Shaping an antibody against a Pseudomonas NIPSNAP family protein

How does an antibody grip a surface where charged and greasy side chains lie side by side? This mostly helical site on a NIPSNAP family protein from Pseudomonas mixes glutamates, aspartates and arginines with proline, valine, alanine and leucine. A binder has to cover the nonpolar parts without burying charges that lack a partner.

Target sequence: MITCHLKYQIDPYQIPAFENYSRLWIRIVNRMGGTHHGYFLPAEGANNVAYCLFSFPSLADYERYREESKTDPECVSTFALAADKRFIVSTERSFMRPVLD

Starting antibody Fv: VH: EVQLVESGAEVKKPGSSVKVSCKASGGTFSDNNMSWVRQAPGQGLEWMGRINPKFGRTRYAQKFQGRVTITADESTSTAYMELSSLRSEDTAVYYCARLAVEGYLVFFAYWGQGTTVTVSS VL: QSALTQPASVSGSLGQSVTISCTGTSSDIGRYGYISWYQQHPGKAPNLMIYDTNRASGVSNRFSGSKSGNTASLTISGLQAEDEADYYCSSLLIGGPFVFGGGTKLTVL

Here is the predicted structure of the unmutated complex.
């Protein structure tokens, strides 16, 4: 099991757009062989930082997911939505070993 | 220009299976998802499922889960839809339709001519 | 199976305009924020007319799409006899399935 941790710098004036984006990716990851652990949006403190976590059985499975996403119509559409609306400024991606209990 | 040509009409008995083919020409078959949509006589369009030909990943409408199998053969640029345990209510025209993406917009850009499947005793 | 509501029929006279509506719940239309429109003549395959507010290649400028709230509309101006057909709206749902509206039969008087 490997967990992808994503930290987003987001446009604070477009939080609703980022929230919609988050809901799309939760469903996409879950149907494409992953397990999504949720998105975490600004509540108190910084207004421009969000996180998400999702897991795959292995890095090889994650790599296969990334290649497949290039031709999945929902993935392509969702990437294009972010590029068009520009609610994401930057991302930092890390792969971690989960300890859940 | 993308063209989709489906196999010919079928007459089937209840309890049997049917396999409809859809041959694509023009464009890149493996990079585009293919959907199947059916239409019973006098009724509307009903999405059945789709396949990513390169990866073999399928997505089925819940109504058809367990009875429909969609496959693709990249070497012949042909998609297939197999529907098992046929009933009289499966009598319909079956269309293949290729998805296109423009920006974040996803739509059925190209359609086959339709395959009539009649299920009768 | 449809989460998209269309009127069963609409009618209009030659040369006039007609509008066909497609209404979804906010969760259906608001996810990707667009609707596509297909025309189907009897015995023929559906044909893409509009995706969001864009006309498909080769589609007459008499056809236009618009949207407001959770309702999309297809407007056909200068009605011609060949516009008599069934019209379906469609949406991509979260998680990848598509849905079609129940269809609208346009009669040209």
């Amino acid at each position: 099991m490997i967990t992808c941790h994503l930290k987003y710098q987001i446009d604070p004036y477009q939080i609703p757009a980022f929230e919609n984006y988050s809901r799309l990716w939760i469903r996409i990851v879950n149907r494409m062989g992953g397990t999504h652990h949720g998105y975490f949006l600004p509540a108190e403190g910084a207004n421009n930082v969000a996180y998400c976590l999702f897991s795959f059985p292995s890095l090889a499975d994650y790599e296969r997911y990334r290649e497949e996403s290039k031709t999945d119509p929902e993935c392509v559409s969702t990437f294009a939505l972010a590029a068009d609306k520009r609610f994401i400024v930057s991302t930092e991606r890390s792969f971690m070993r989960p300890v859940l209990d | 220009e993308v063209q989709l040509v489906e196999s010919g009409a079928e007459v089937k008995k209840p309890g049997s299976s049917v396999k409809v083919s859809c041959k694509a020409s023009g464009g890149t078959f493996s990079d585009n998802n293919m959907s199947w949509v059916r239409q019973a006589p006098g009724q509307g369009l009903e999405w059945m499922g789709r396949i990513n030909p390169k990866f073999g990943r399928t997505r089925y409408a819940q109504k058809f889960q367990g009875r429909v199998t969609i496959t693709a053969d990249e070497s012949t640029s042909t998609a297939y839809m197999e529907l098992s345990s046929l009933r009289s209510e499966d009598t319909a025209v079956y269309y293949c339709a290729r998805l296109a993406v423009e920006g974040y917009l996803v739509f059925f850009a190209y359609w086959g001519q339709g395959t009539t499947v009649t299920v009768s005793s | 199976q449809s989460a998209l509501t269309q009127p069963a029929s609409v009618s209009g006279s030659l040369g006039q305009s007609v509008t066909i509506s497609c209404t979804g719940t906010s969760s259906d239309i608001g996810r990707y924020g667009y609707i596509s429109w297909y025309q189907q003549h009897p015995g023929k395959a559906p044909n893409l007319m509009i995706y969001d507010t864009n006309r498909a290649s080769g589609v007459s400028n008499r056809f236009s799409g618009s949207k407001s709230g959770n309702t999309a509309s297809l407007t056909i101006s200068g009605l011609q006899a060949e516009d008599e057909a069934d019209y379906y709206c469609s949406s991509l749902l979260i998680g990848g399935p598509f849905v079609f509206g129940g269809g609208t039969k346009l009669t040209v008087l």

Antibody residues carry H: for the heavy chain or L: for the light chain, and target residues have no prefix. Numbering is sequential along each chain. All structures and all verdicts on binding here are computed, not measured. Each variant is built on and compared with the working design, the best one so far.

Does the H:V106Y variant bind more tightly than the starting design?

Result: No, it is predicted to bind far less tightly. H:Val106 in CDR-H3 rests against Pro73, and with tyrosine the antibody cannot be placed reliably. The ring may be too large for the space.

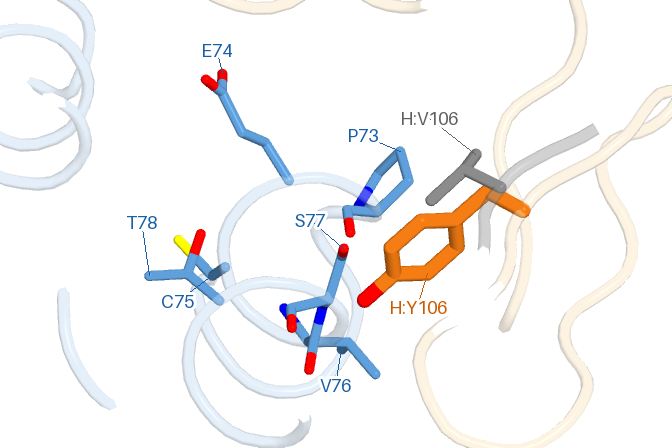
H:V106Y laid onto the earlier pose near Pro73 through Thr78, with the old side chain gray, the new one orange and the target blue. Here and below, any dashes link polar atoms that lie close in one sampled model; the text follows the consensus of the predictions, so the two can differ.

Does H:R57L help or harm binding?

Result: It harms predicted binding greatly. H:Arg57 in CDR-H2 lies against Met32 and forms a salt bridge with Glu68. Leucine cannot pair with an acid, which is a plausible cause, although the variant yields no dependable structure.

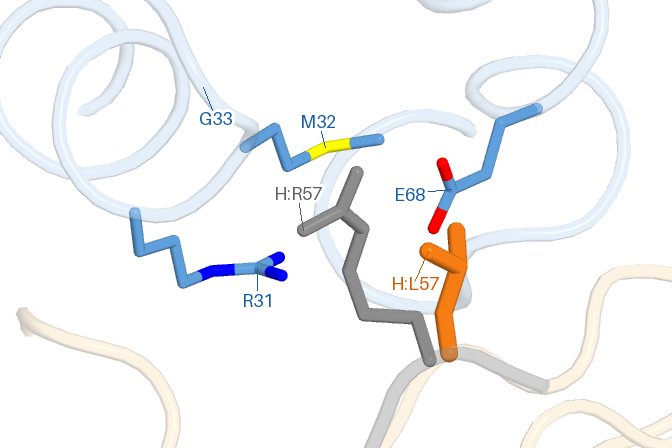
H:R57L laid onto the earlier pose near Arg31, Met32 and Glu68.

How do H:F55N and L:Y32L together affect recognition of the target?

Result: Predicted recognition suffers badly. H:Phe55 in CDR-H2 lies across Glu67 and Glu68, while L:Tyr32 in CDR-L1 hydrogen-bonds to Glu74. The swaps remove both rings and the bonding hydroxyl. No trustworthy pose emerges, and the blame cannot be divided.

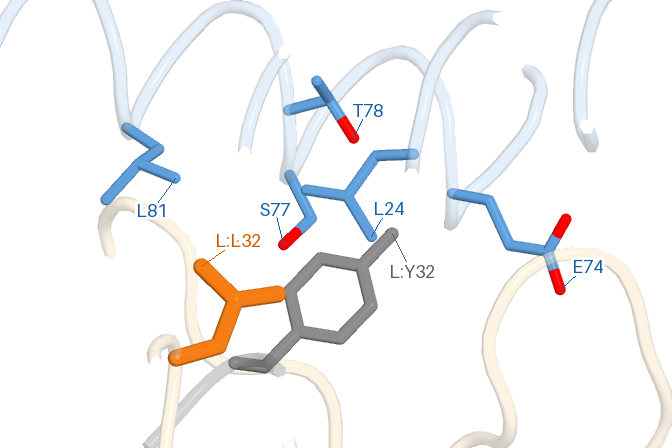
L:Y32L with Leu24, Glu74, Ser77 and Leu81.

Gain, loss or no change from H:F55N with H:V101T?

Result: A large predicted loss. Asparagine only grazes Glu68 and leaves Glu67. In CDR-H3, threonine keeps valine's contact with Val76 but gives up Pro73, and H:Arg57 comes off Met32. Both swaps put polar groups where nonpolar ones packed, so either could be responsible.

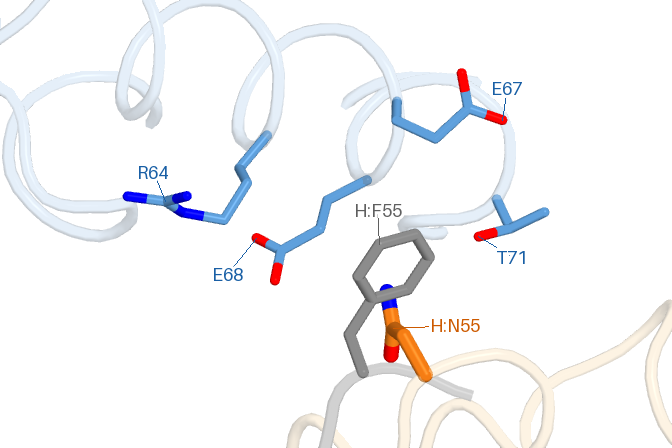
H:F55N with Arg64, Glu67, Glu68 and Thr71.

What is the expected effect of L:G96S on binding?

Result: It is expected to enhance binding, and the swap enters the working design. L:Gly96 in CDR-L3 hydrogen-bonds to Glu74 through its backbone, whereas serine hardly meets that residue. The pose shifts, however. H:Arg59 gains a salt bridge with Glu74 while nearing the like-charged Arg31, H:Tyr104 trades Ser77 for Phe79, and H:Asn52 loses its hydrogen bond to Thr71. Serine is less flexible than glycine, so the benefit may come from reseating the antibody.

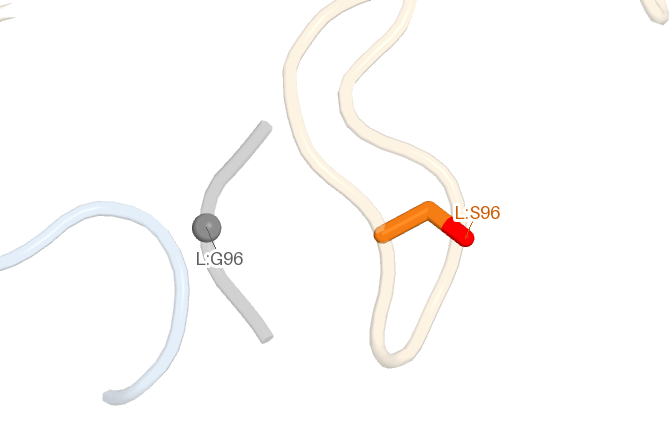
L:G96S with the old binder laid onto the new pose and no target residue near enough to draw.

Does the variant with H:F55R and H:Y104L bind more tightly than this new working design?

Result: No, far less tightly by prediction. H:Phe55 now covers Arg64 as well as Glu67 and Glu68. Arginine there pairs with Glu68 but brings positive charge close to Arg64. In CDR-H3, leucine retains tyrosine's contacts with Phe79 and Ala80 but misses Ala83. This variant alone cannot separate the effects.

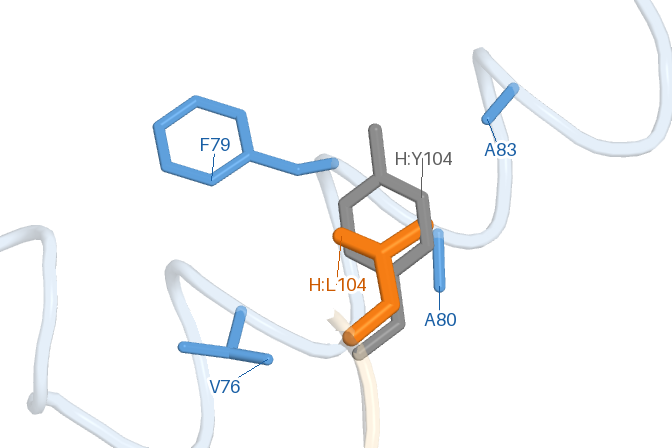
H:Y104L with Val76, Phe79, Ala80 and Ala83.

Is H:V101I a help or a harm?

Result: Neither, as computed, so valine stays. Isoleucine touches Thr71 and Val76 just as valine does, and H:Asn52 regains its hydrogen bond to Thr71. An extra carbon seems to fit without bringing any advantage.

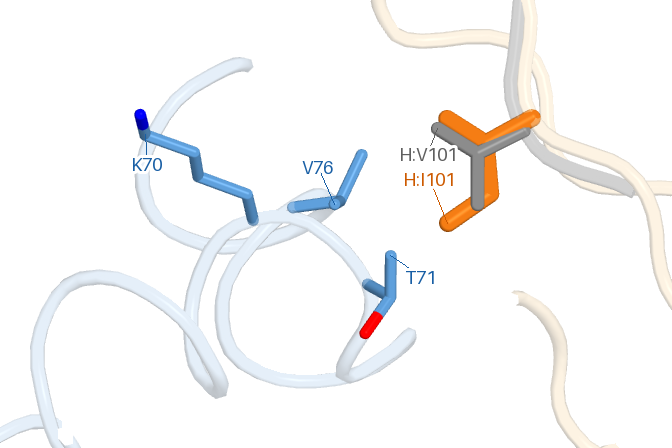
H:V101I with Lys70, Thr71 and Val76.

What happens to recognition with H:F55Y and L:Y34F?

Result: Modelled recognition suffers. H:Tyr55 keeps Glu68 but leaves Arg64 and Glu67. In CDR-L1, L:Tyr34 brushes Ala80, whereas phenylalanine makes no lasting contact. Elsewhere, H:Asn33 and H:Val101 gain Pro73, while H:Tyr104 loses Phe79 and Ala83. The cost could come from adding one hydroxyl or removing the other.

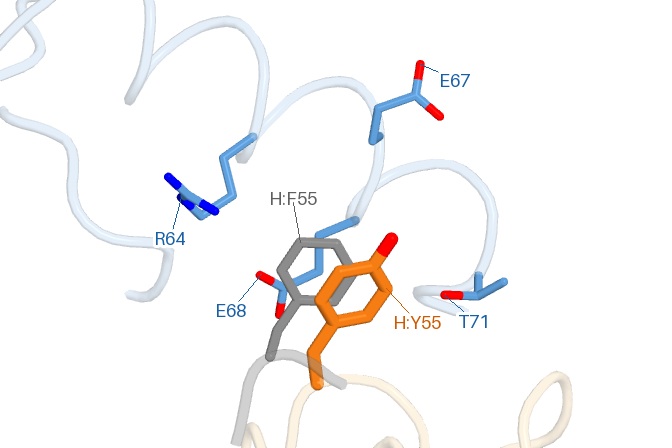
H:F55Y with Arg64, Glu67, Glu68 and Thr71.

Gain, loss or no change from H:F55R alone?

Result: A large computed loss, with no reliable pose. Replacing the ring that covers Arg64, Glu67 and Glu68 with arginine is thus damaging by itself. Lost packing and repulsion from Arg64 probably outweigh any attraction to the acids.

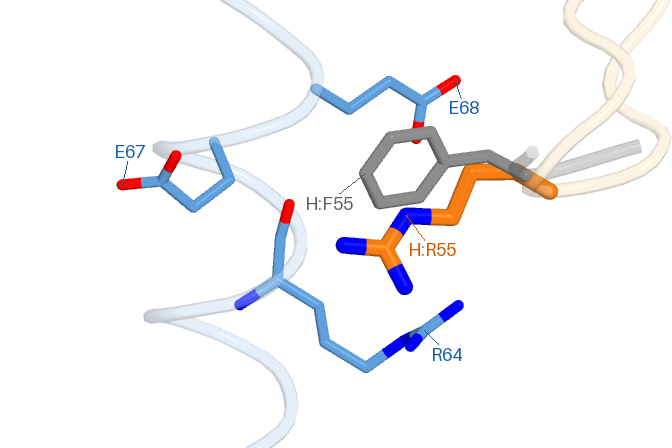
H:F55R laid onto the earlier pose near Arg64, Glu67 and Glu68.

What should we expect from H:R50H with L:G95E?

Result: They are expected to diminish binding. Histidine in CDR-H2 stays on Pro73 and avoids arginine's closeness to Arg31, but forfeits the salt bridge with Asp72. In CDR-L3, glycine's glancing contact with Leu24 becomes an equally faint one between glutamate and Arg27. H:Asn33 also loses its hydrogen bond to Thr71. The missing salt bridge is a reasonable suspect, though neither swap is isolated.

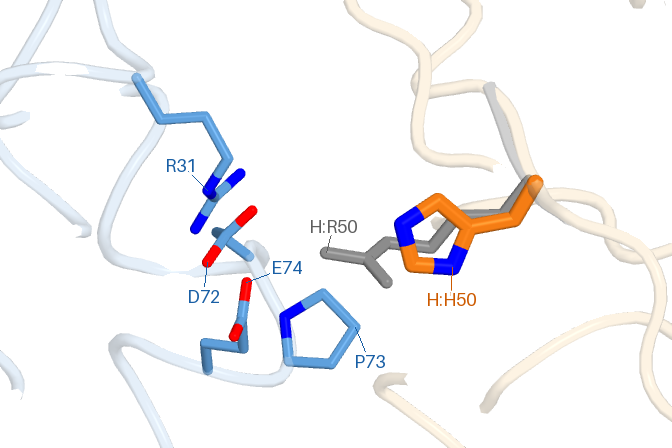
H:R50H with Arg31, Asp72, Pro73 and Glu74.

Does combining H:F55Y with L:G95N give tighter binding?

Result: No, predicted binding is much weaker. H:Tyr55 again holds only Glu68, and L:Asn95 skims Arg27 in place of Leu24. The antibody shifts, H:Arg57 loses a hydrogen bond to the Arg31 backbone, and H:Tyr104 moves from Phe79 and Ala83 to Ser77. Suspicion of tyrosine at this heavy-chain position grows, but the glycine swap may also contribute.

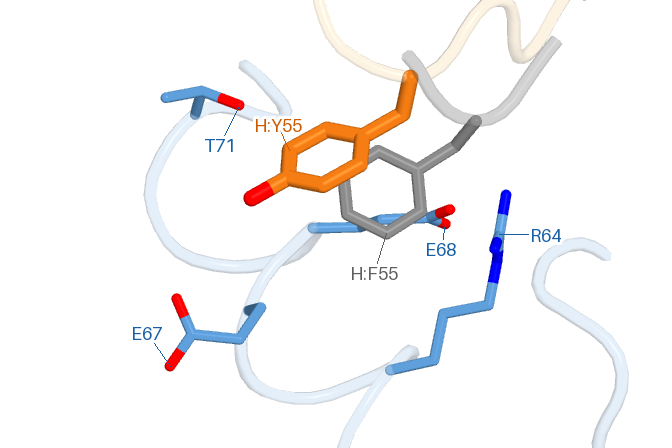
H:F55Y beside Arg64, Glu67, Glu68 and Thr71.

Does L:L92V help or harm?

Result: It harms predicted binding. L:Leu92 in CDR-L3 sits against Pro73 and Ser77, while valine has no stable contact and is presumably too short. The pose changes, bringing H:Asn33 and H:Leu99 onto Pro73 but taking H:Phe55 off Arg64 and H:Tyr104 off Phe79 and Ala83.

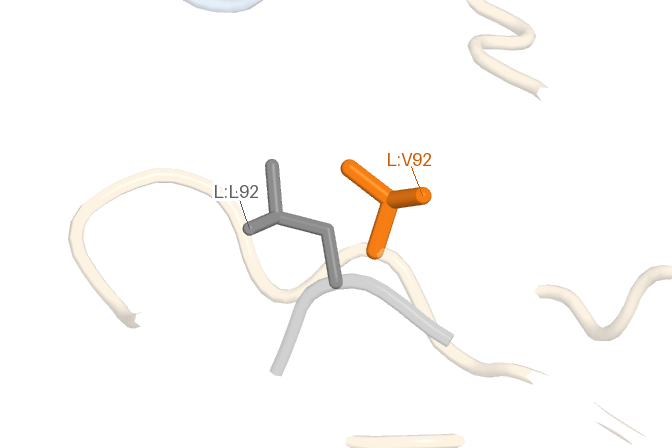
L:L92V with the old binder laid onto the new pose and no target residue near enough to draw.

How does recognition respond to H:F55T with H:Y104I?

Result: It is predicted to suffer greatly. Threonine touches and hydrogen-bonds to Glu68 but lacks the ring's reach to Arg64 and Glu67. Isoleucine keeps Ala80 and loses Phe79 and Ala83. The new hydrogen bond apparently cannot repay the packing lost across the two positions.

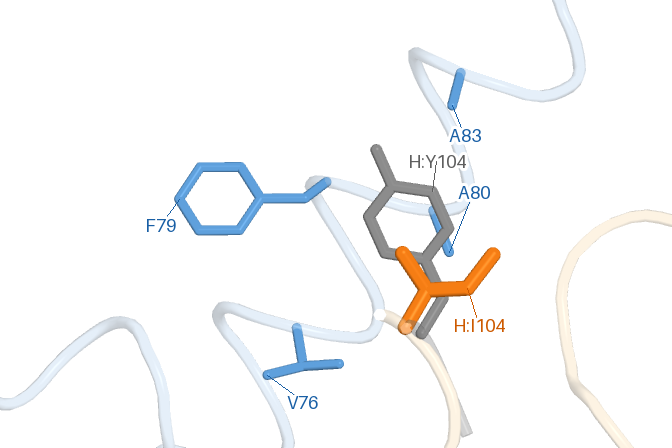
H:Y104I with Val76, Phe79, Ala80 and Ala83.

Gain, loss or no change from H:V106I with L:R31L?

Result: Essentially no predicted change, and neither swap is kept. H:Ile106 retains Pro73 and exchanges Val76 for Glu74 and Ser77. Leucine in CDR-L1 removes a positive charge near Lys85 but finds no steady partner. As the pose shifts, other residues gain contacts at Thr71 and Pro73 and lose them at Arg64, Phe79 and Ala83, so the effects may cancel.

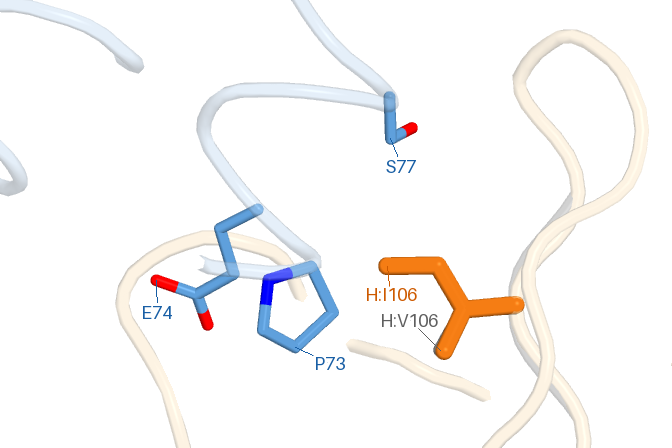
H:V106I near Pro73, Glu74 and Ser77, with the old binder laid onto the new pose.

What is H:V101W expected to do to binding?

Result: It is expected to diminish binding sharply. Valine fits against Thr71 and Val76, while tryptophan leaves the pose uncertain. Since isoleucine is tolerated, excess bulk is the likely problem.

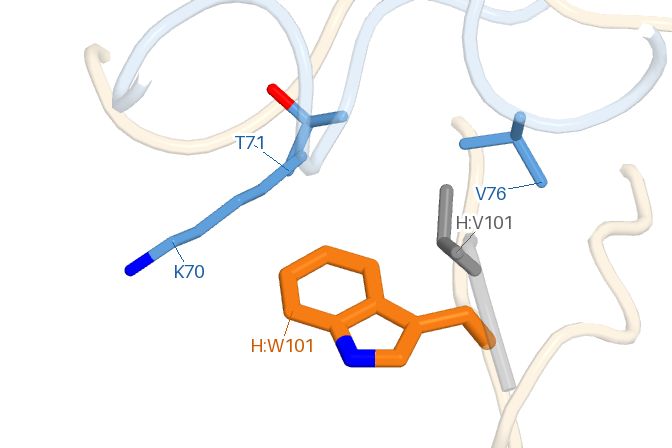
H:V101W laid onto the earlier pose near Lys70, Thr71 and Val76.

Does the H:N33D variant bind more tightly than the working design?

Result: No, it is computed to bind far less tightly. H:Asn33 in CDR-H1 hydrogen-bonds to the Thr71 backbone. Aspartate loses that bond and, in a shifted pose, lies on Pro73 near Asp72. The two side chains are similar in shape, which points to charge repulsion and the missing amide donor.

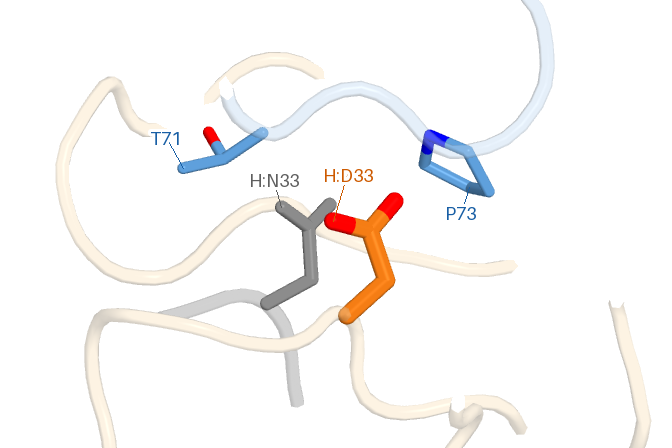
H:N33D with Thr71 and Pro73.

Is binding helped or harmed by H:K54W?

Result: Harmed, by prediction. H:Lys54 in CDR-H2 only just reaches Arg64, and tryptophan makes no persistent contact. L:Leu92 gains Glu74 while L:Ile94 loses Ser77. These small changes do not explain the decline.

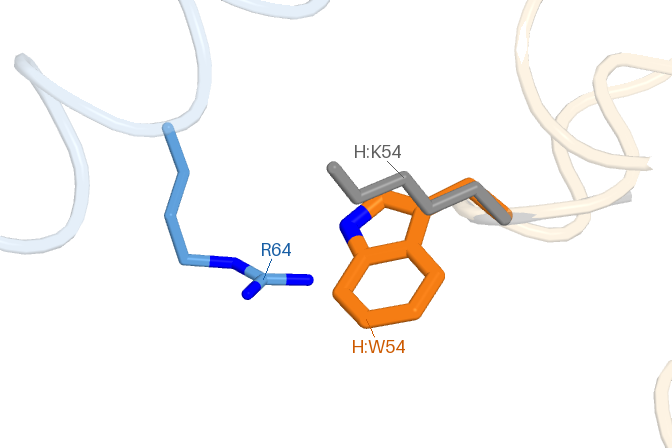
H:K54W with Arg64.

What do H:Y104L and L:Y34K together do to recognition?

Result: Predicted recognition improves, and both swaps join the working design. H:Leu104 keeps Phe79 and Ala80 and exchanges Ala83 for Val76. Where L:Tyr34 merely brushes Ala80, lysine forms a salt bridge with Asp84. L:Ile94 loses Ser77. The new charge pair beside a well-matched nonpolar patch could explain the gain, but neither swap is tested alone.

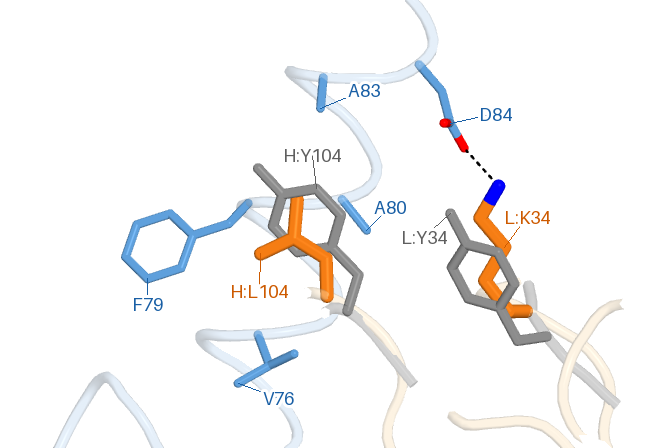
H:Y104L and L:Y34K with Val76, Phe79, Ala80, Ala83 and Asp84.

The best design overall carries L:G96S, H:Y104L and L:Y34K, and is predicted to bind far better than the start.

Final sequence: VH: EVQLVESGAEVKKPGSSVKVSCKASGGTFSDNNMSWVRQAPGQGLEWMGRINPKFGRTRYAQKFQGRVTITADESTSTAYMELSSLRSEDTAVYYCARLAVEGLLVFFAYWGQGTTVTVSS VL: QSALTQPASVSGSLGQSVTISCTGTSSDIGRYGKISWYQQHPGKAPNLMIYDTNRASGVSNRFSGSKSGNTASLTISGLQAEDEADYYCSSLLIGSPFVFGGGTKLTVL

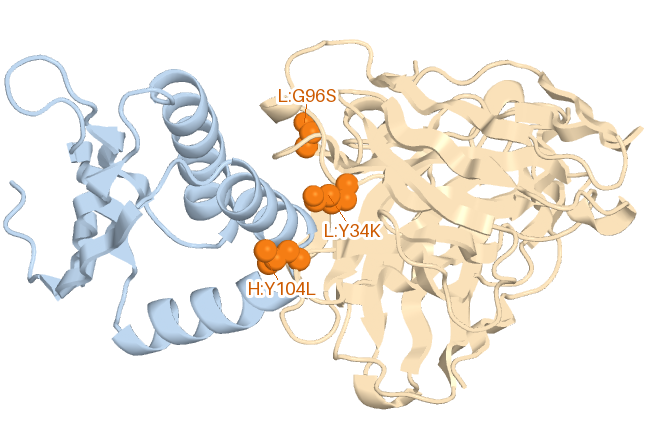
The final complex, with the target pale blue, the binder pale orange and side chains that differ from the start as orange spheres.

The predictions favor modestly sized aliphatic side chains over the nonpolar stretch of this target. H:Val101, H:Val106 and L:Leu92 gather around Pro73 and Val76, joined by the ring of L:Phe98, while H:Leu104 extends the cover to Phe79 and Ala80. Over Arg64, Glu67 and Glu68 they favor the plain ring of H:Phe55. Every variant replacing it fares worse, although only arginine is tried alone.

They also favor positive partners for the target's acids: H:Arg57 for Glu68, H:Arg50 for Asp72 and Glu74, H:Arg59 for Glu74, and L:Lys34, introduced alongside H:Leu104, for Asp84. The neutral amide of H:Asn33 suits the Thr71 backbone, and L:Ser96 appears to help through the pose. The changes to avoid, by these predictions, are large rings in place of H:Val101, H:Val106 or H:Lys54, shortening L:Leu92, removing salt-bridging arginines, and adding like charges beside Arg64 or Asp72.